# A nanobody against a Mucilaginibacter DUF5615 protein

The target was a DUF5615 domain-containing protein from Mucilaginibacter. Its binding site comprised two leucine-rich helical stretches and neighbouring loop residues.

Target sequence: MKILLDQNISFRVVALLSGLYETIDHVKSLGLTDASDQTIWDYALVNSYTVITFDSDFIDLATLKGTPPKIIWLRFGNSSNLKIANKLLLNADLIRNFITNEDSGIGFLVID

Starting nanobody (VHH): EVQLVESGGGLVQPGGSLRLSCAASGFTPDFYIDGWFRQAPGQEREFVAAISNYGDATDYSDSAEGRFTISRDNAKNTVYLQMNSLKPEDTGVYFCARMQYSPERGAYEVWGQGTQVTVSS

Backbone model:
């Protein structure tokens, strides 16, 4: 289970969540800073990442192109790194169930 | 049940220093993030600093960065906030908090009762 944080989430959130998920990475550490949404989408597909983002453009891509990759859309607005990390920790079981559920056909999850 | 107890608050002059402690006892979860928050009268509680459970990651609010240092001593199950160059706007009740997760119990927050910090001439 691999998670990729988009650039609209600080890479410091990766460090705060270290050990909660098997793999959590940020676009900055992968050299994808300033990459187009399409490039990040394709990278996530090839490398089996689930993308977490505040950007609704990834939902538009999911609608147009289907799944995978799975998308987790954060709708609670820009927040401190701790608030973002806490939201992801609070929803850890929901997120794990979403990522591992192969039978649903659901390609995105919204976290408010 | 996890309990958090803060200590180290007090009255200090501007430019002074204080060291807050947060002693944790009880259940030790599989994963947690510890933090310090503060609340001035009539204001919402605001983030000050956070530290991962092994101390390898920290984060600070803009107002705290450069002046405050969060640290932990896992042998004592204690988190510290070293506050330097204190200003009157740092006045408030300082709360320790732990956001924690385990497969058995899920995710939830634990809060201490707070310690008063007053910065006044």
């Amino acid at each position: 289970m691999k998670i990729l944080l988009d650039q609209n989430i600080s890479f410091r959130v990766v460090a705060l969540l270290s050990g909660l998920y098997e793999t959590i990475d940020h676009v900055k550490s992968l050299g994808l800073t300033d990459a187009s949404d399409q490039t990040i989408w394709d990278y996530a597909l090839v490398n089996s990442y689930t993308v977490i983002t505040f950007d609704s453009d990834f939902i538009d891509l999911a609608t147009l192109k289907g799944t995978p990759p799975k998308i987790i859309w954060l709708r609670f607005g820009n927040s401190s790194n701790l608030k973002i990390a806490n939201k992801l920790l609070l929803n850890a079981d929901l997120i794990r169930n979403f990522i591992t559920n192969e039978d649903s056909g659901i390609g995105f999850l919204v976290i408010d | 049940e996890v309990q958090l107890v803060e200590s180290g608050g007090g009255l200090v002059q501007p430019g002074g220093s204080l060291r807050l402690s947060c002693a944790a006892s009880g259940f030790t979860p599989d994963f947690y993030i510890d933090g310090w928050f503060r609340q001035a009268p009539g204001q919402e509680r605001e983030f000050v600093a956070a530290i991962s459970n092994y101390g390898d990651a920290t984060d600070y609010s803009d107002s705290a960065e450069g002046r405050f240092t969060i640290s932990r001593d896992n042998a004592k199950n204690t988190v510290y906030l070293q506050m330097n160059s204190l200003k009157p706007e740092d006045t408030g009740v300082y709360f320790c908090a732990r956001m924690q997760y385990s497969p058995e119990r899920g995710a939830y927050e634990v809060w201490g009762q707070g310690t008063q910090v007053t910065v006044s001439s």

All structures and outcomes here were computed predictions, and real binding could differ. Residues were numbered sequentially along each chain, without an antibody numbering scheme. Each round mutated the current lead, meaning the best nanobody so far, and only improvements were carried forward.

## CDR3 and CDR2 against the helices

Round 1 put isoleucine in place of Met99, a CDR3 residue that rested on the target's Asn86 and Leu89. Predicted affinity fell. The variant had no reliable binding pose, so the idea that a shorter, branched side chain fitted less well was only an inference.

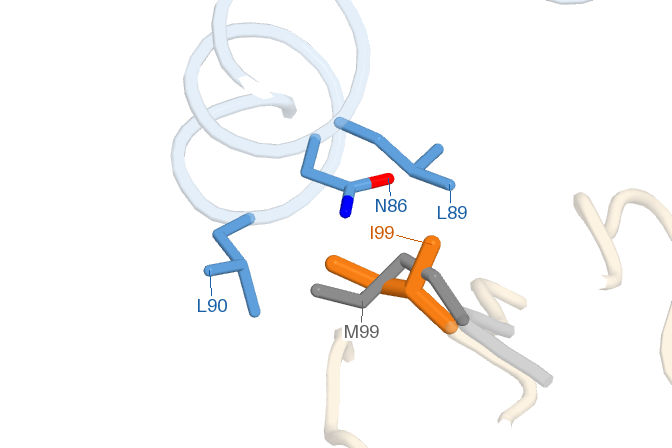
Isoleucine (orange) in place of Met99 (gray), with target Asn86, Leu89 and Leu90 (blue). These views use one predicted model apiece and draw its polar contacts as dashes; only those that persist from model to model count as bonds in the text.

Round 2 tried serine in place of Asp59 in CDR2, which lay against the target's Asn81 and hydrogen-bonded to it. This was a far poorer predicted binder and could not be placed with confidence. Serine may have been too short to keep the bond.

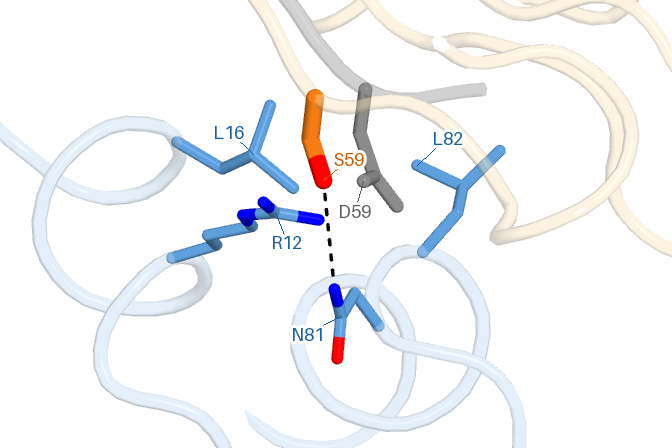
Serine in place of Asp59, with target Arg12, Leu16, Asn81 and Leu82.

In round 3, serine went in place of Ala57, whose methyl group in CDR2 met the target's Ala15. The modelled interface deteriorated. No dependable pose emerged, though a hydroxyl plausibly suited this small nonpolar contact less well.

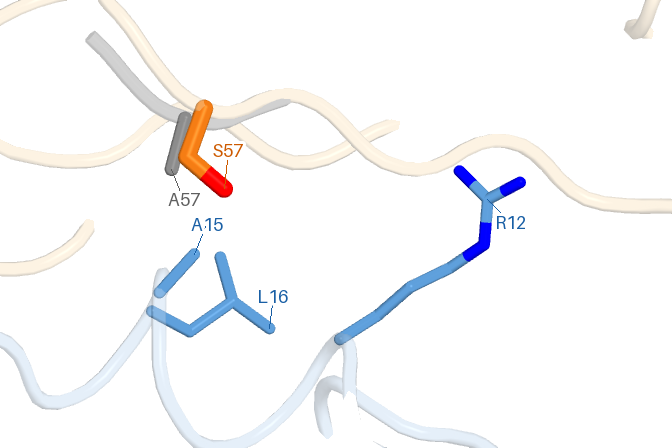
Serine in place of Ala57, with target Arg12, Ala15 and Leu16.

## CDR3 beside target Leu90

Round 4, still on the starting nanobody, put alanine in place of Tyr108, which had no consistent contact with the target. Predicted affinity rose, and the variant became the current lead. Ala108 only grazed the target's Leu90, but Met99 now reached target Leu82, and the nanobody's Glu109 gained a hydrogen bond to target Asn86. Removing the bulky ring probably helped indirectly, by letting CDR3 settle differently.

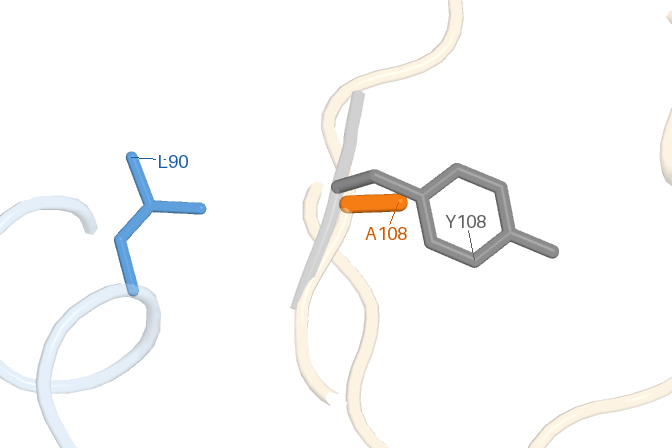
Alanine in place of Tyr108, with target Leu90.

Round 5 introduced glycine in place of Ala107, which sat against the target's Leu89 and Leu90. The result was a better predicted binder and was kept. Gly107 made only faint contact with those leucines, so the contacts did not explain the gain. Glycine's backbone freedom may have eased the loop's shape.

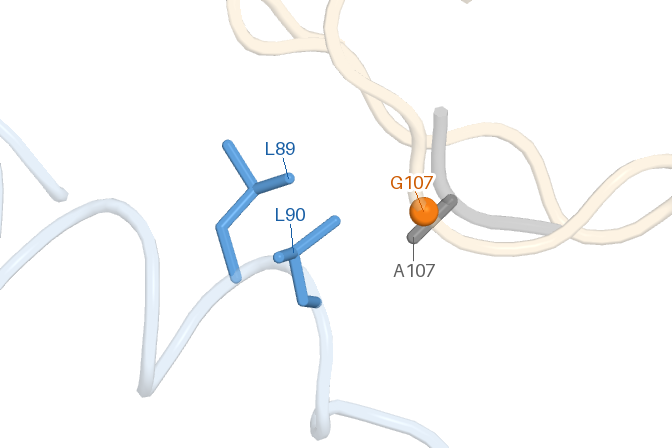
Glycine in place of Ala107, with target Leu89 and Leu90.

## The CDRs over the leucine patch

Round 6 put lysine in place of Ile33, a CDR1 residue that bridged the target's Leu16 and Leu82 in the current lead. Predicted affinity fell sharply. The pose was uncertain, but burying a charge between leucines would be expected to cost a great deal.

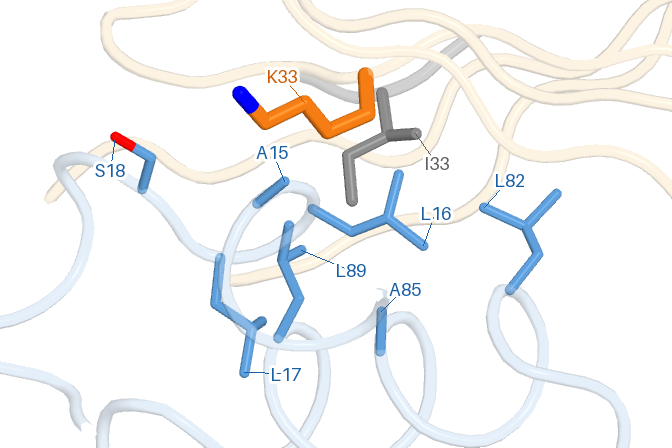
Lysine in place of Ile33, with target residues including Leu16, Leu82, Ala85 and Leu89.

Round 7 tested aspartate in place of Ile33, at the same contact with target Leu16 and Leu82. The mutation was predicted to weaken binding greatly, and it gave no trustworthy pose. Since both signs of charge fared badly, the likely problem was stripping water from a charged group on a nonpolar surface.

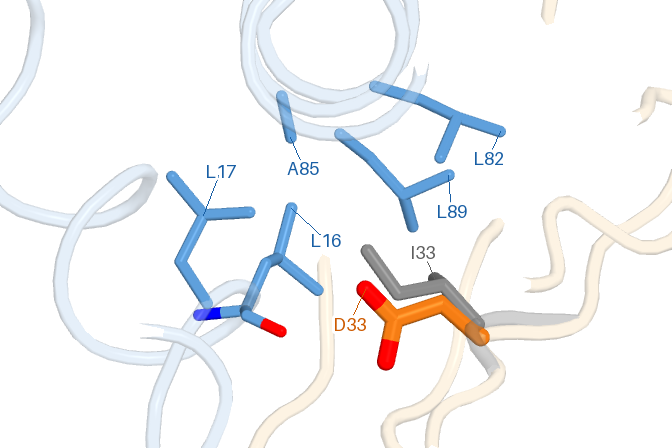
Aspartate in place of Ile33, overlaid on the earlier design's pose, with target Leu16, Leu17, Leu82, Ala85 and Leu89.

Round 8 combined tryptophan in place of Phe31 in CDR1 with asparagine in place of Ser52 in CDR2. Phe31 had nestled among the target's Leu17, Gly19, Leu20 and Leu89, while Ser52 had just brushed its Leu16. The modelled interface deteriorated severely. Trp31 hydrogen-bonded to the backbone of target Gly19 and stayed on Leu20, but lost Leu17 and Leu89. Asn52 bonded to the backbone of target Ala15 and leaned on Leu16, and the nanobody's Tyr101 stopped packing against target Arg96. The new hydrogen bonds apparently did not repay the lost packing, although neither mutation could be blamed alone.

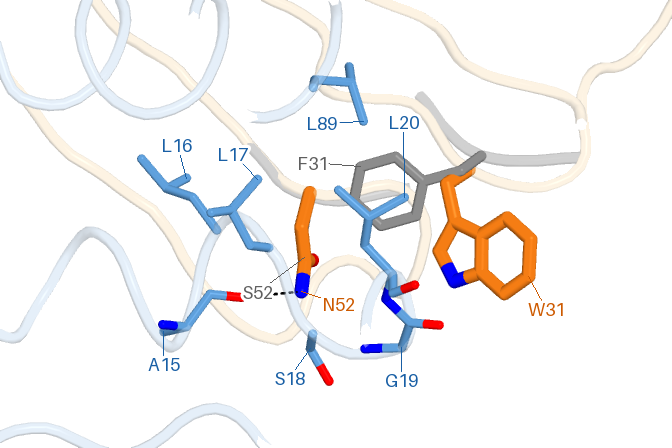
Tryptophan in place of Phe31 and asparagine in place of Ser52, with target Ala15 through Leu20 and Leu89.

Round 9 put valine in place of Met99, which then touched the target's Leu82 and Asn86. This was a poorer predicted binder. Val99 met target Asn86, Leu89 and Leu90 but not Leu82. Elsewhere in the nanobody, Ile33 picked up target Ala85, Phe31 lost target Leu17 and Leu89, and Tyr101 lost its packing against target Arg96. As with isoleucine, a short branched side chain seemed unable to supply methionine's reach.

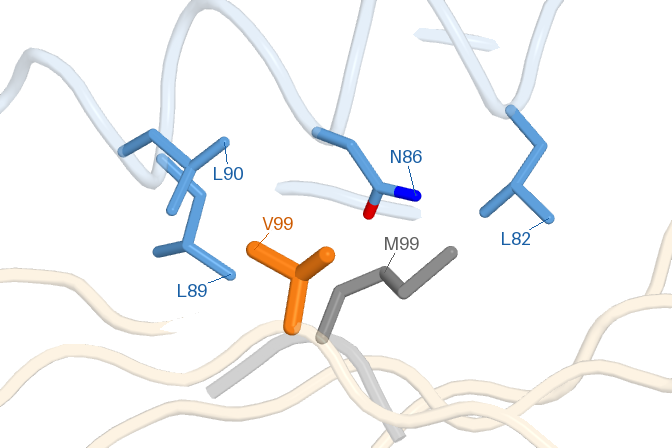
Valine in place of Met99, with target Leu82, Asn86, Leu89 and Leu90.

In round 10, leucine went in place of Phe31, the ring contacting the target's Leu17, Gly19, Leu20 and Leu89. Predicted affinity dropped steeply. Of those partners, Leu31 kept only Gly19 and Leu20, and the nanobody's Tyr101 came away from target Leu89. Tryptophan had lost the same partners at position 31, suggesting that this spot called for phenylalanine's size and shape as well as its hydrophobicity.

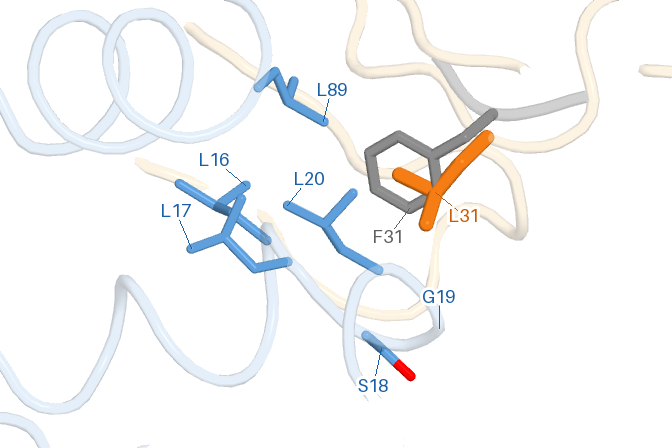
Leucine in place of Phe31, with target Leu16 through Leu20 and Leu89.

Round 11 tried tyrosine in place of Ile33, between the target's Leu16 and Leu82. The variant was a much poorer predicted binder. Tyr33 kept both leucines, added target Ala85 and Leu89, and hydrogen-bonded to the backbones of target Ala85 and Asn86 and to the Asn86 side chain. However, the nanobody's Ala50 lost target Leu82, and Glu109 lost its bond to target Asn86. The large ring probably made its contacts at the expense of the surrounding fit.

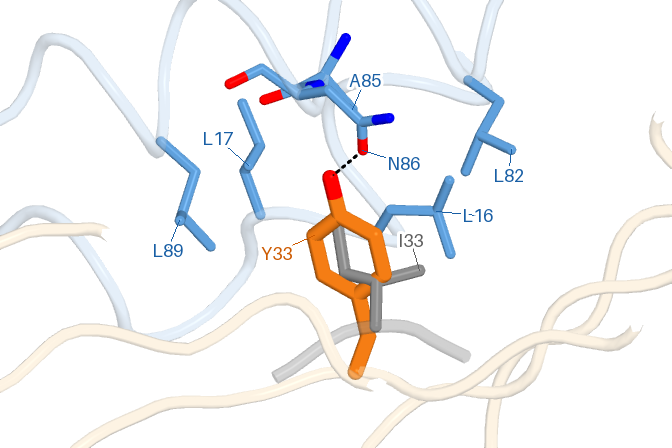
Tyrosine in place of Ile33, with target Leu16, Leu17, Leu82, Ala85, Asn86 and Leu89.

## CDR3 along target Asn86 to Arg96

Round 12 put methionine in place of Glu109, the hydrogen-bond partner of the target's Asn86. This was predicted to weaken binding. Met109 only skimmed target Asn86 and Leu90, and the missing polar bond was the likely cause.

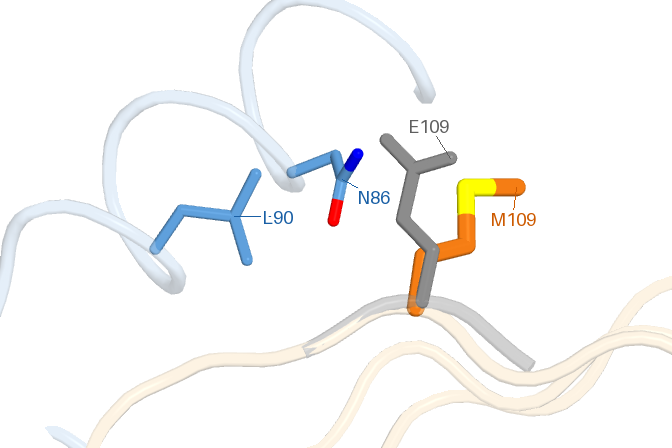
Methionine in place of Glu109, with target Asn86 and Leu90.

Round 13 paired leucine in place of Gln100 with glutamine in place of Ala108. The old residues had lightly touched the target's Leu89 and Leu90, respectively. The modelled interface improved, and both mutations entered the current lead. Their own contacts stayed marginal, Leu100 with target Leu89 and Gln108 with target Leu89 and Leu90. In CDR2, however, Ser52 settled onto target Leu16 and Tyr54 onto target Gly19. A subtle change in how the nanobody sat may have been responsible, but the two mutations' roles could not be separated.

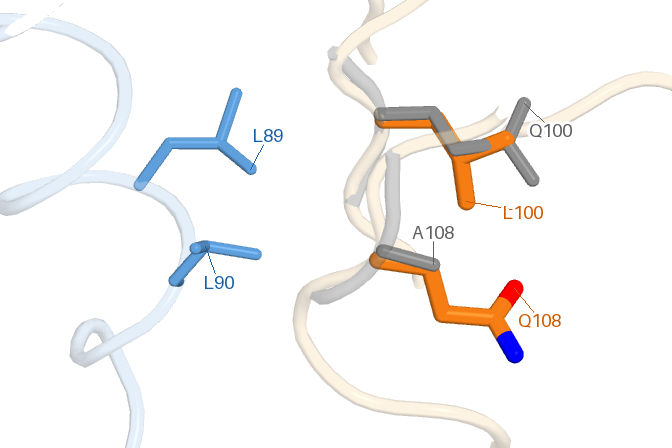
Leucine in place of Gln100 and glutamine in place of Ala108, with target Leu89 and Leu90.

Round 14 tested valine in place of Met99 on this new background, where methionine spanned the target's Leu82, Asn86 and Leu89. Predicted affinity fell. Valine traded target Leu82 for Leu90. Although the nanobody's Ile33 gained target Ala85 and Leu89, Tyr101 lost its packing against target Arg96 and Glu109 its bond to target Asn86. The repeat supported a preference for a long, flexible side chain here.

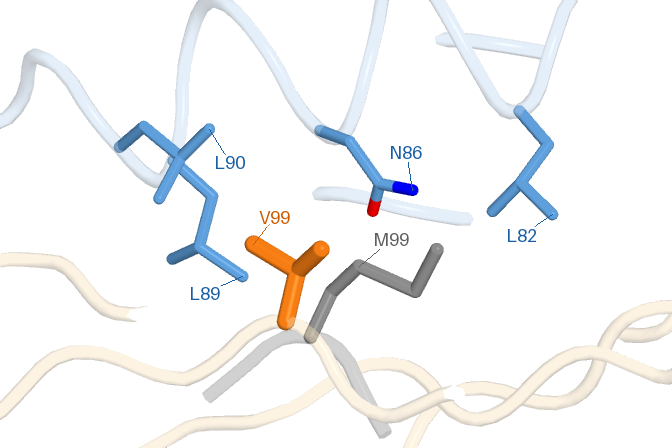
Valine in place of Met99, with target Leu82, Asn86, Leu89 and Leu90.

Round 15 put phenylalanine in place of Tyr101, which lay against the target's Leu20, Leu89, Ala92, Asp93 and Arg96 and hydrogen-bonded to the last two. The result was a poorer predicted binder. Phe101 retained most of the packing but lost the hydrogen bonds and the contact with target Arg96. The hydroxyl therefore appeared to tie the ring to the charged edge of the site.

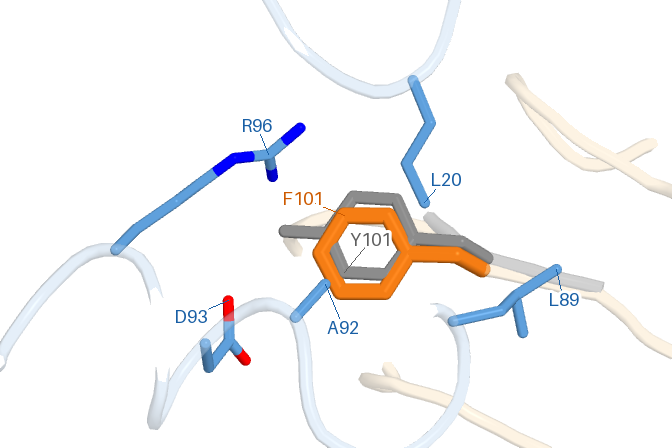
Phenylalanine in place of Tyr101, with target Leu20, Leu89, Ala92, Asp93 and Arg96.

## CDR2 and the flanks of CDR3

Round 16 combined phenylalanine in place of Tyr54, which rested on the target's Gly19, with asparagine in place of Leu100, which grazed its Leu89. The modelled interface deteriorated. Phe54 had no lasting target contact, Asn100 remained marginal, and the nanobody's Ile33 gained target Leu89. Losing the Gly19 contact may have mattered, but so might the change in CDR3.

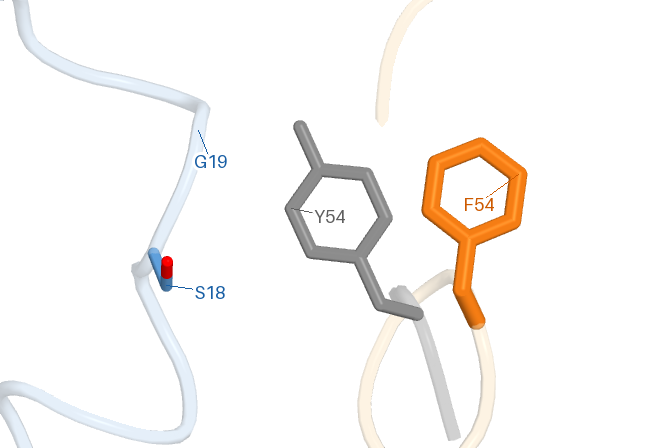
Phenylalanine in place of Tyr54, with target Ser18 and Gly19.

Round 17 put serine in place of Tyr54 and threonine in place of Glu109, the respective partners of target Gly19 and Asn86. Together they were predicted to weaken binding substantially. Thr109 kept a hydrogen bond to Asn86, and the nanobody's Asp59 gained packing against target Asn81. Ser54, however, made no stable contact, and Ser52 slipped off target Leu16. Loosening of this part of CDR2 was a plausible cause, though neither mutation was tested alone.

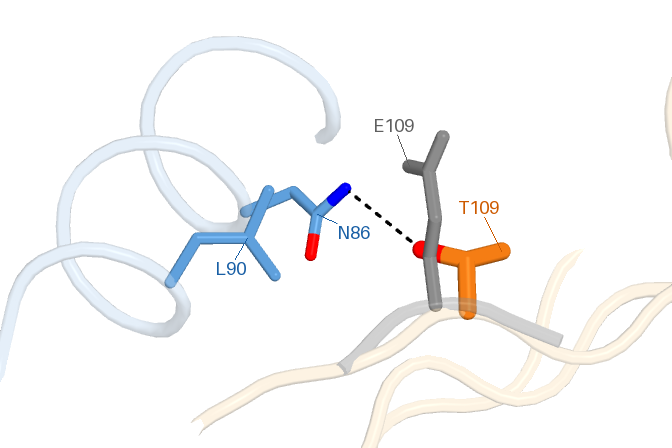
Threonine in place of Glu109, with target Asn86 and Leu90.

Round 18 tried threonine in place of Ala50, a CDR2 residue touching the target's Leu82. Predicted affinity fell. Thr50 kept that contact and added target Leu16, so the contacts offered no clear explanation. Extra bulk or a hydroxyl between leucines may have been unfavourable.

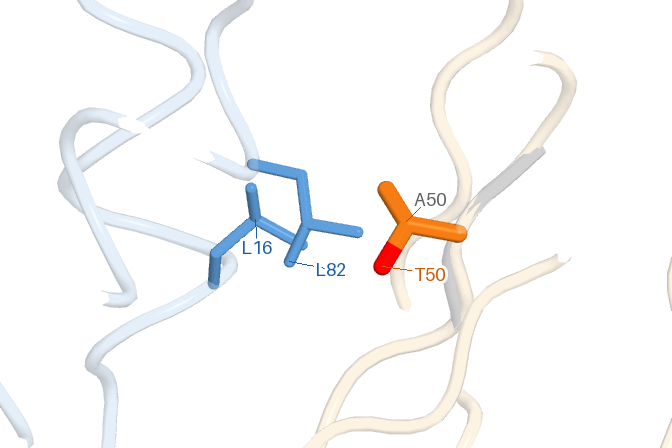
Threonine in place of Ala50, with target Leu16 and Leu82.

## The whole interface

The best design came from round 13. Relative to the start, it carried leucine in place of Gln100, glycine in place of Ala107 and glutamine in place of Tyr108. It was a far better predicted binder, with a confidently modelled interface.

Final nanobody: EVQLVESGGGLVQPGGSLRLSCAASGFTPDFYIDGWFRQAPGQEREFVAAISNYGDATDYSDSAEGRFTISRDNAKNTVYLQMNSLKPEDTGVYFCARMLYSPERGGQEVWGQGTQVTVSS

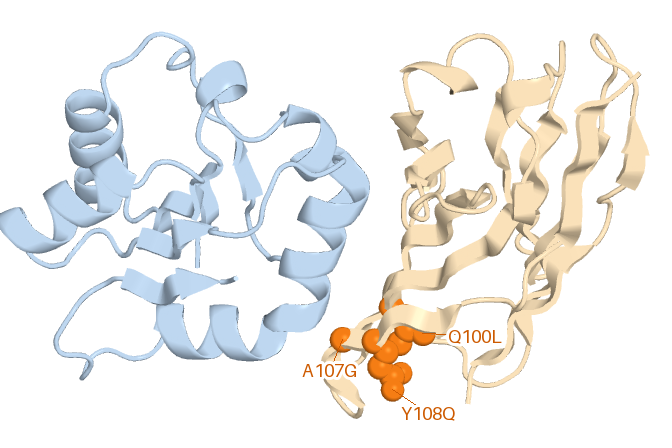
The final complex, with the target pale blue, the nanobody pale orange and side chains that differ from the start as orange spheres.

The predictions favoured closely fitted nonpolar side chains over the target's leucines: phenylalanine at nanobody position 31, isoleucine at 33 and a long, flexible methionine at 99. Small alanines suited positions 50 and 57. Framework Phe37 and Phe47 also covered target Leu82 but were never varied.

Around that core, the predictions favoured polar partners: Asp59 for target Asn81, Glu109 for target Asn86, and Tyr101 for target Asp93 and Arg96. Tyr54 on target Gly19 looked worth keeping, though only paired mutations tested it.

The choices to avoid, as modelled, were charge or a large ring at 33, a differently shaped side chain at 31, short branched residues at 99, and hydroxyls at 50 or 57. Added contacts did not reliably help. The predicted gains came from CDR3 positions whose new residues hardly met the target, and which seemed to let the established contacts sit better.